A leucine on a loop flanks this site on Hypericibacter dihydrodipicolinate reductase, where glycine-rich strands form the surface facing a 63-residue helical minibinder. The structures here are computed, and every effect on binding is a prediction drawn from them, not a measurement.

Target: MTRLRSALLAGMAVTVFAIPATLQASPKGVQEILMGSEIQRLIVGHTLTGQTLKRGEFSDSYKTDGTFEGAGYSGTWTIQNNALCFEIKGQPDSKGCWQFGRDGNGFQLISEGKIVGAGSTAKANPDDL

Starting binder: MVEDIITLFKAFKASTAPKEARRAWARFIQRLIREALKTADEEDAAILARYSTEIQRWLKENQ

Modelled complex:
Amino acid sequence: MTRLRSALLAGMAVTVFAIPATLQASPKGVQEILMGSEIQRLIVGHTLTGQTLKRGEFSDSYKTDGTFEGAGYSGTWTIQNNALCFEIKGQPDSKGCWQFGRDGNGFQLISEGKIVGAGSTAKANPDDL
Amino acid sequence: MVEDIITLFKAFKASTAPKEARRAWARFIQRLIREALKTADEEDAAILARYSTEIQRWLKENQ
Repeated sequence: MTRLRSALLAGMAVTVFAIPATLQASPKGVQEILMGSEIQRLIVGHTLTGQTLKRGEFSDSYKTDGTFEGAGYSGTWTIQNNALCFEIKGQPDSKGCWQFGRDGNGFQLISEGKIVGAGSTAKANPDDL
Repeated sequence: MVEDIITLFKAFKASTAPKEARRAWARFIQRLIREALKTADEEDAAILARYSTEIQRWLKENQ
């Protein structure tokens, strides 16, 4: 046992998969963090149906031209530093960025190192566009 | 925290969103409940436990 402590690179460095520094992780806590190209493939031509603390429930459809549309609103998006960054038109306080963590068939939405929501995507229905 | 969880739980129950989205939301709400329980008083903990039980049941039935 003492050899394992010495043989392991660091005892408390068991944070191998980079959970928040507060050491609080779910049992399967390491979510696969999506690269920016993966986020783009996931959302473009798709509807992101999500729920966050800030926005509540939403359903936004993402387009290749850097815009998205929801119920009665639209906005712009970009990919920066492996995060989806967005702003709702006319609502400067809506600015934000999400990293995406894969969670089964859906994903977690992560802002400033914290999980702030969750969602899934589906192909945009032409009738919904 | 508890008020936010109540709001999210009500929206989750009323939602007609696809099941895949609702499963993701259910897991997110469970995470919020676990965090809130760390500081909840007895009254809030009872509310949160009831919500957690309902969500666990829903997840079992909607695999």

Mutations are always in the binder, and each variant is compared with the baseline, the best design so far.

Q: L8, in helix 1, packs against the target's Q51 and L53. What does L8→Y do?

A: The variant is predicted to bind worse, and no reliable pose emerges. Tyrosine's rigid ring may fit this spot less well than leucine.

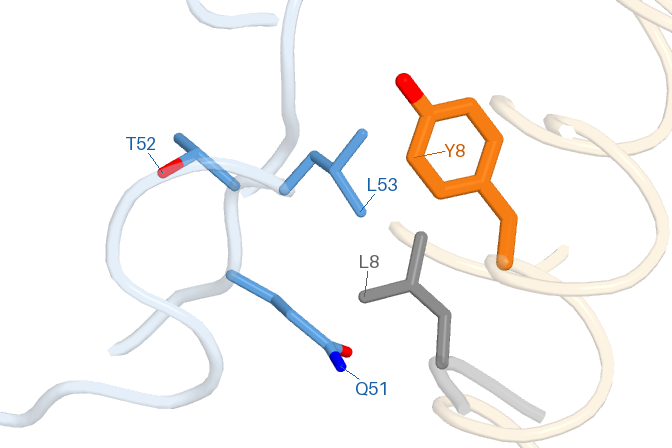
L8→Y beside the target's Q51 and L53, with the old side chain gray, the new one orange and target residues blue. Here and below, any dashes link polar atoms that lie close in one sampled model; the text follows the consensus of the predictions, so the two can differ.

Q: What about P18→I, E20→I, R27→I and R31→H together? Loop residue P18 grazes the target's T49, while in helix 2, E20 and R27 brush its S120 and D103, and R31 rests on its I115.

A: This set scores far below the baseline, with no dependable pose. Losing a loop proline and three charges could matter, but the effects cannot be separated.

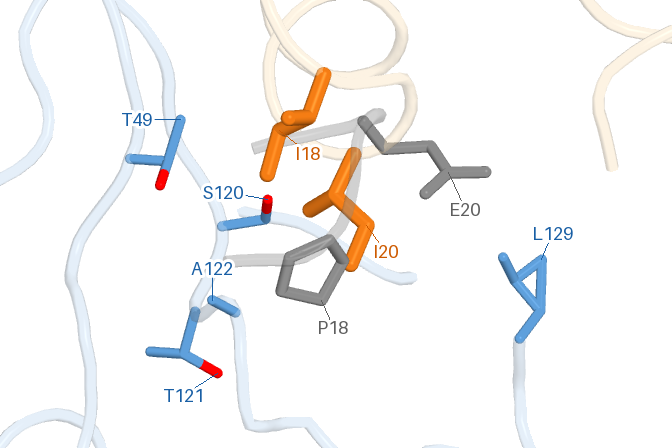
E20→I and P18→I near the target's T49 and S120.

Q: W25, in helix 2, covers the target's T49, G50, Q51, E57 and A118, and hydrogen-bonds to A118's backbone. How does W25→M fare?

A: It is predicted to bind far better and becomes the baseline. M25 keeps only the G50, Q51 and E57 contacts, but the binder's L32 now reaches the target's L53. A slimmer, flexible side chain may let the helix settle better against the strands.

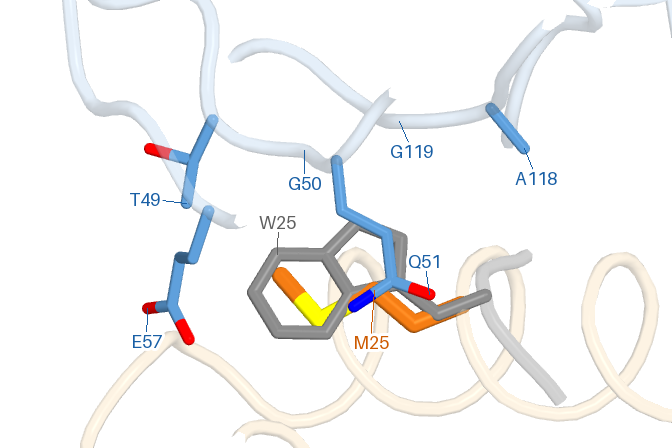
W25→M among the target's G50, Q51, E57 and A118.

Q: F28, in helix 2, lies across the target's L53 and its strand from I115 to A118. D4, in helix 1, grazes L53, I29 grazes Q51, and R31 rests on I115. What follows from D4→Y, F28→G, I29→V and R31→N?

A: Predicted binding falls sharply, and the placement is uncertain. Removing the phenyl ring is one plausible cause among the four changes.

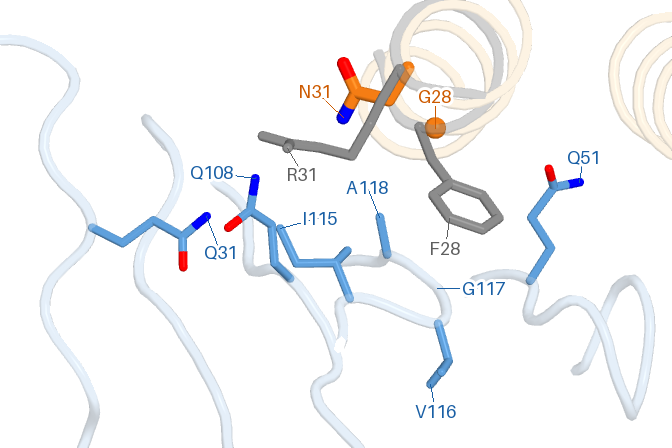
F28→G and R31→N, laid onto the baseline pose, near the target's I115 to A118.

Q: What if E20→D, A24→L, R27→K and F28→M are combined? E20 skims the target's N105 and S120, A24 sits on its A118 and G119, R27 now forms a salt bridge with its D103, and F28 covers the strand.

A: The variant scores far below the baseline and has no convincing pose. Leucine may be too large where alanine lay close to the strand, though no variant tests it alone.

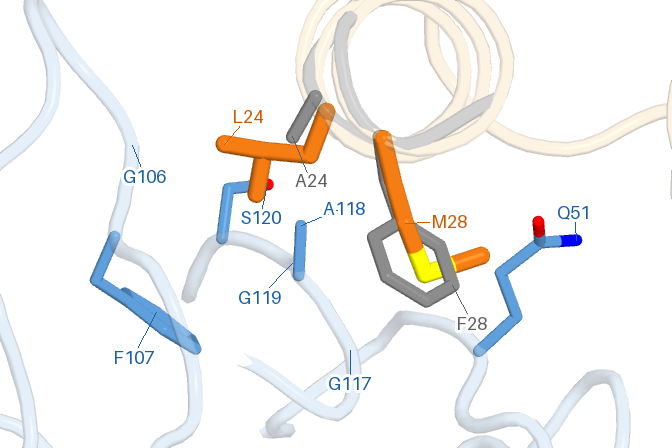
F28→M and A24→L, laid onto the baseline pose, over the target's G117 to G119.

Q: D4 only just reaches the target's L53. What happens with D4→V?

A: The mutation is predicted to diminish binding. Valine still only grazes L53, and the binder's L8 gains a backbone hydrogen bond to the target's Q51. These contacts do not explain the decline.

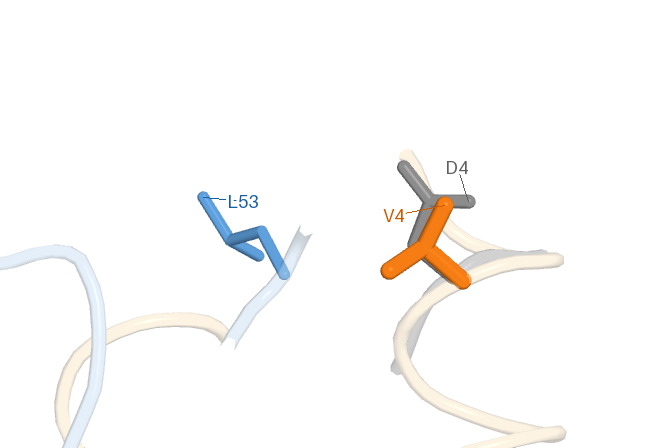
D4→V beside the target's L53.

Q: How do D4→N, P18→K, R27→K and F28→K fare? The old residues graze the target's L53, graze its T49, pair with its D103 and cover its strand, respectively.

A: Together they are predicted to bind far worse, without a trustworthy pose. A charge in place of F28 probably suits the nonpolar strand poorly, but the other mutations may contribute.

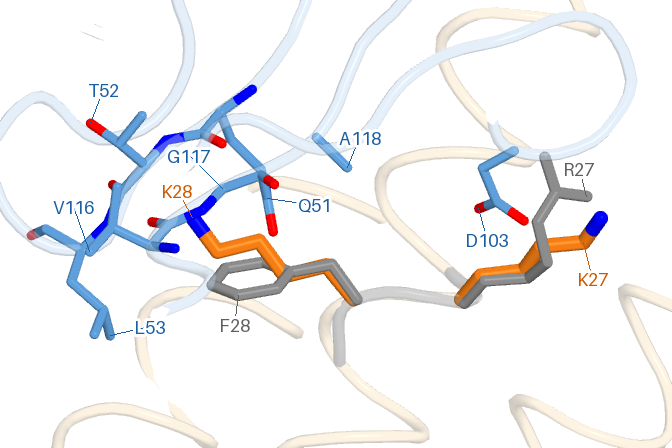
F28→K and R27→K, laid onto the baseline pose, near the target's D103 and V116 to A118.

Q: R31 leans on the target's I115. What does R31→Y change?

A: It is predicted to boost binding and is carried forward. Y31 keeps the I115 contact, and the binder's F28 adds one with the target's T52. An aromatic face plausibly suits isoleucine better than a charged side chain does.

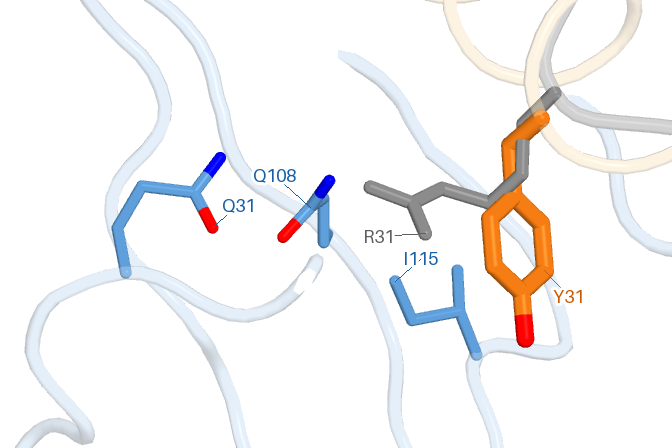
R31→Y beside the target's I115.

Q: What comes of A11→G, A24→S, F28→D and L32→Y? A11, in helix 1, brushes the target's E57, A24 sits on its A118 and G119, F28 spans its T52 and I115 to A118, and L32 meets its L53.

A: The result scores far below the baseline, its pose unresolved. Burying aspartate against the strand would likely be costly, although three other changes cloud the reading.

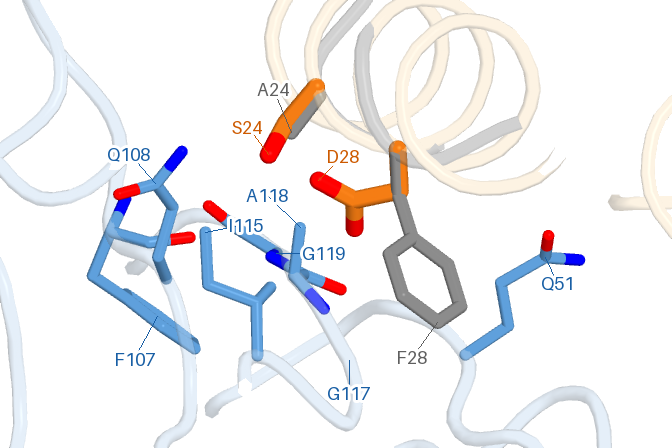
F28→D and A24→S, laid onto the baseline pose, near the target's I115 and G117 to G119.

Q: And F28→S alone, at that same contact with the target's T52 and I115 to A118?

A: This variant is predicted to bind far worse, with no reliable pose, so changing F28 is enough by itself. Glycine has no side chain, and the ring probably fills the space above the target's G117 in a way serine cannot.

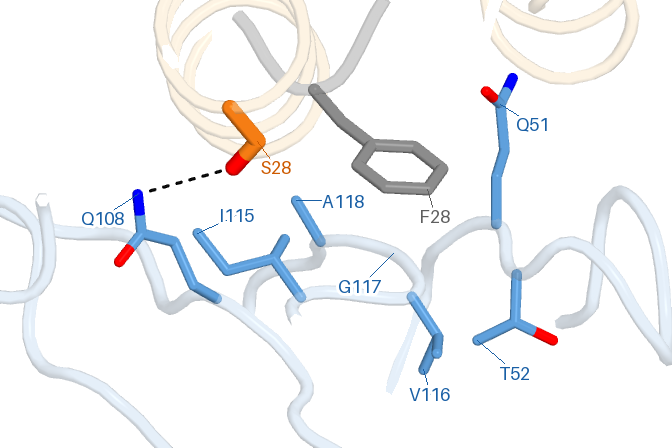
F28→S over the target's T52 and I115 to A118.

Q: D4 grazes the target's L53, while R22 and Q30 in helix 2 and K38 in a loop make no lasting target contact. What do D4→E, R22→K, Q30→L and K38→P do?

A: They score above the baseline, and all four are carried forward. E4 packs against L53, perhaps thanks to its extra methylene, while the others still make no steady contact. No single mutation can take the credit.

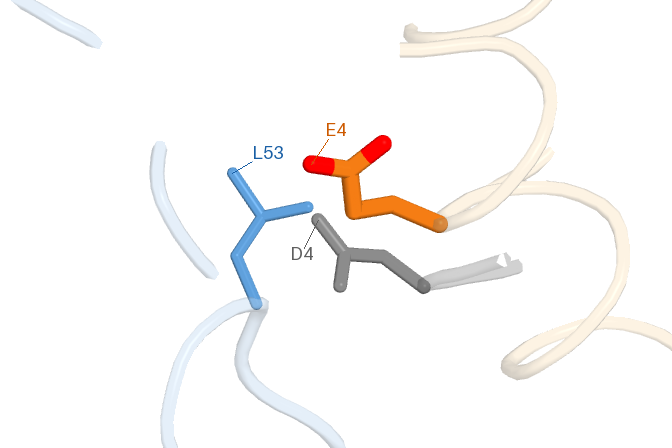
D4→E beside the target's L53.

Q: R34, in helix 2, has no stable contact with the target. Does R34→K matter?

A: Predicted binding is about the same, so R34 stays. Lysine keeps the charge and likewise finds no steady partner.

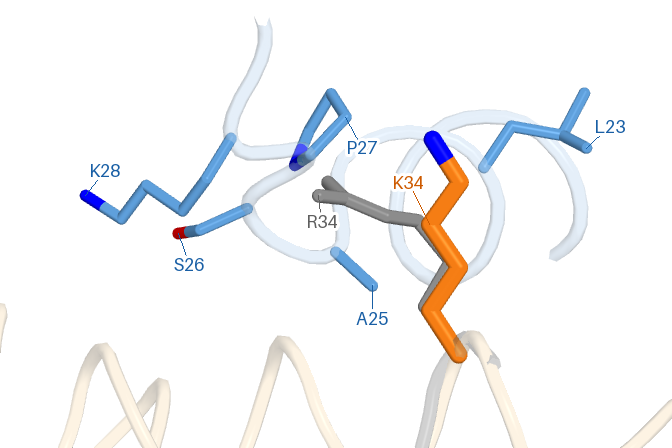
R34→K with the target's L23 and A25 to K28.

Q: M25 rests on the target's G50, Q51 and E57. What does the reversal M25→W do in this background?

A: It is predicted to diminish binding greatly. Tryptophan regains T49, A118 and the backbone hydrogen bond, and the binder's R27 adds a hydrogen bond to the backbone of the target's D103. More contacts need not mean a better fit, and the bulky ring may keep the helix from seating well.

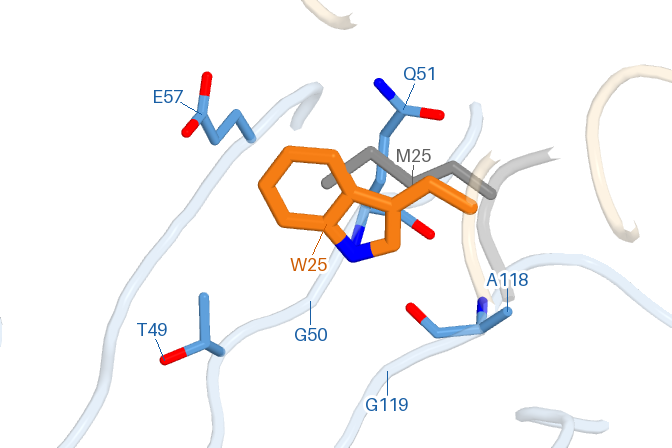
M25→W among the target's T49, G50, Q51, E57 and A118.

Q: R27 packs against the target's D103 and forms a salt bridge with it. What about R27→K alone?

A: The variant scores about level with the baseline, which stands. Lysine only skims D103, and the binder's E4 loses its packing on the target's L53. Neither contact appears essential.

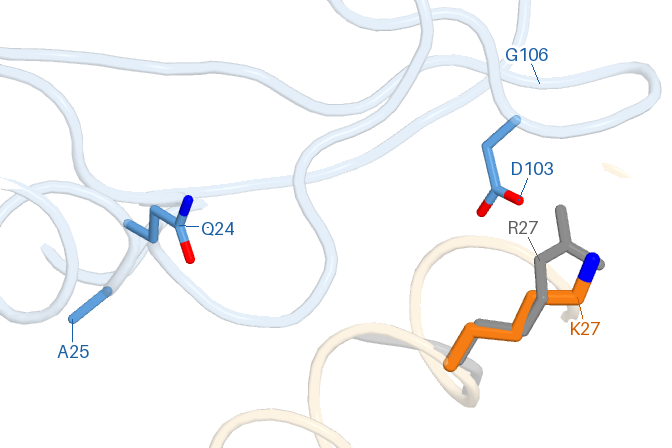
R27→K near the target's D103.

Q: E4 lies against the target's L53. How does E4→Y fare?

A: It is predicted to bind far worse, and no dependable pose is found. Tyrosine may be too bulky and rigid beside this loop.

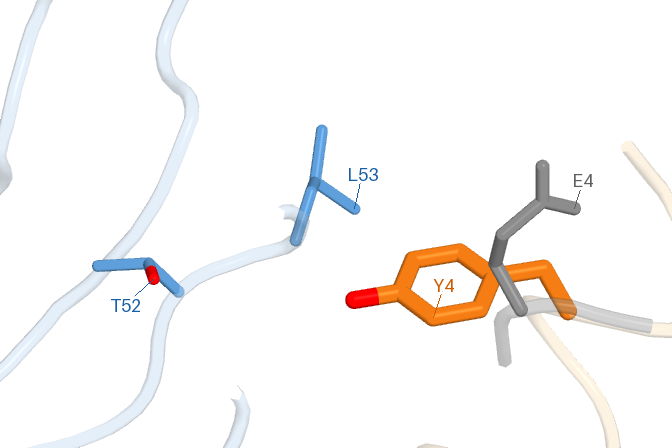
E4→Y beside the target's T52 and L53.

Q: L30 makes no lasting contact with the target. What does L30→N do?

A: Predicted binding is essentially unchanged, and L30 stays. Asparagine finds no steady partner either, suggesting that this position tolerates polar and nonpolar residues.

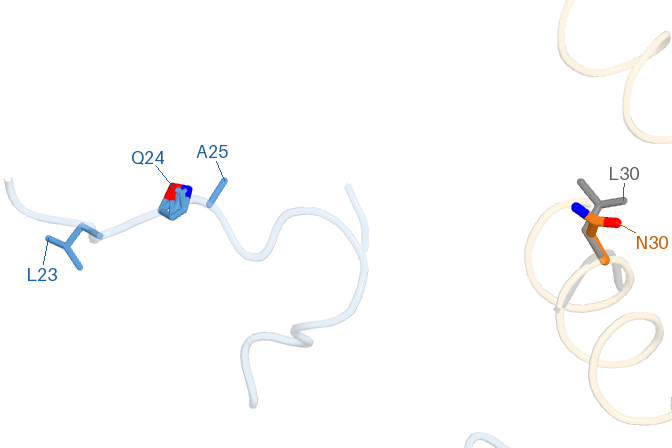
L30→N with the target's L23, Q24 and A25.

Q: What happens with E4→K, L8→M, F12→Y and Q56→E? E4 meets the target's L53, L8 packs on its Q51 and makes a backbone hydrogen bond there, F12 grazes Q51, and Q56, in helix 3, has no steady partner.

A: The combination scores below the baseline. K4 only brushes L53, M8 packs on Q51 and L53 without the hydrogen bond, and the binder's F28 picks up L53. Y12 and E56 behave like their predecessors. The weakened helix 1 contacts might contribute, but the cause is not isolated.

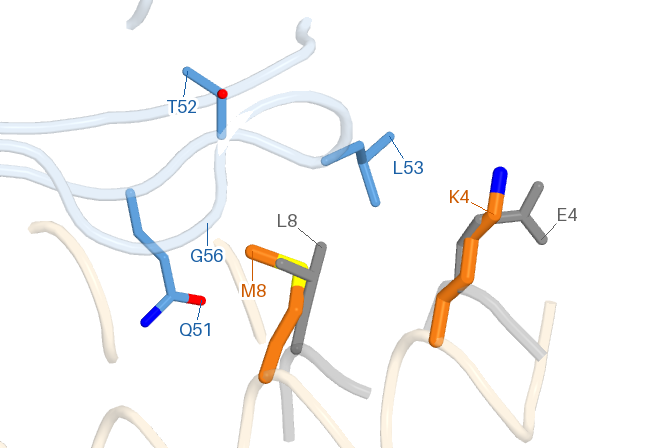
L8→M and E4→K near the target's Q51 and L53.

Q: How about E4→I, R27→K, L30→K and L59→W? E4 rests on the target's L53 and R27 pairs with its D103, while L30 and helix 3's L59 lack steady contacts.

A: The variant is predicted to bind about as well as the baseline and is not kept. I4 only grazes L53, which F28 now contacts, and K27 keeps the salt bridge. The binder's K27, K30, Q56 and W59 reach the target's N-terminal stretch between T22 and S26, while its R34 comes near the target's like-charged K28. Gains and losses may cancel.

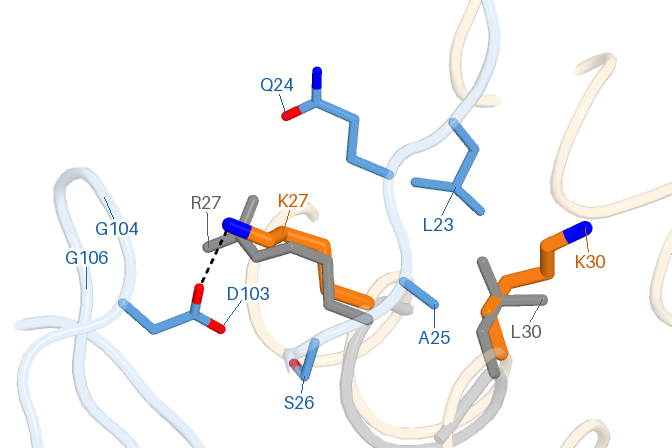
R27→K and L30→K near the target's L23, A25, S26 and D103.

The best design overall carries D4→E, R22→K, W25→M, Q30→L, R31→Y and K38→P. It is predicted to bind far better than the start, with a confidently modeled interface.

Final binder: MVEEIITLFKAFKASTAPKEAKRAMARFILYLIREALPTADEEDAAILARYSTEIQRWLKENQ

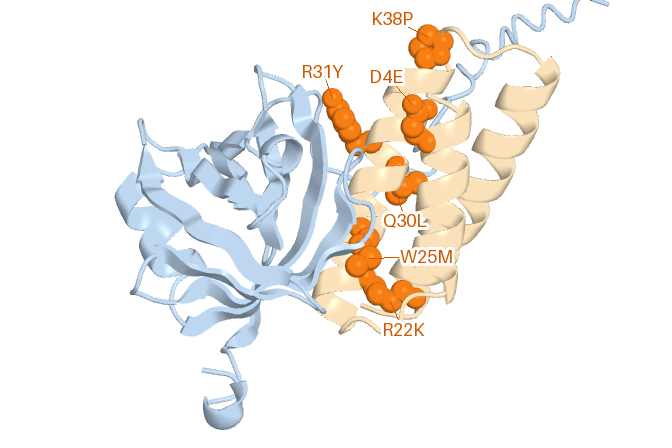
The final complex, with the target pale blue, the binder pale orange and side chains that differ from the start as orange spheres.

The predictions favor a binder that lays helix 2 closely along the target's strands. That means phenylalanine at binder position 28 over the target's I115 to A118, flexible methionine at 25 against G50, Q51 and E57, and tyrosine at 31 on I115. Around the target's Q51 and L53, the best design uses the binder's E4, L8 and L32. It also keeps small alanines at 21 and 24, close to the strands, and a hydrogen bond from its S15 to the target's E57, though none of these three is tested alone.

Arginine and lysine serve about equally at binder positions 27 and 34, and position 30 looks tolerant. The predictions argue against tryptophan at 25, tyrosine at 4 or 8, valine at 4, and giving up the ring at 28.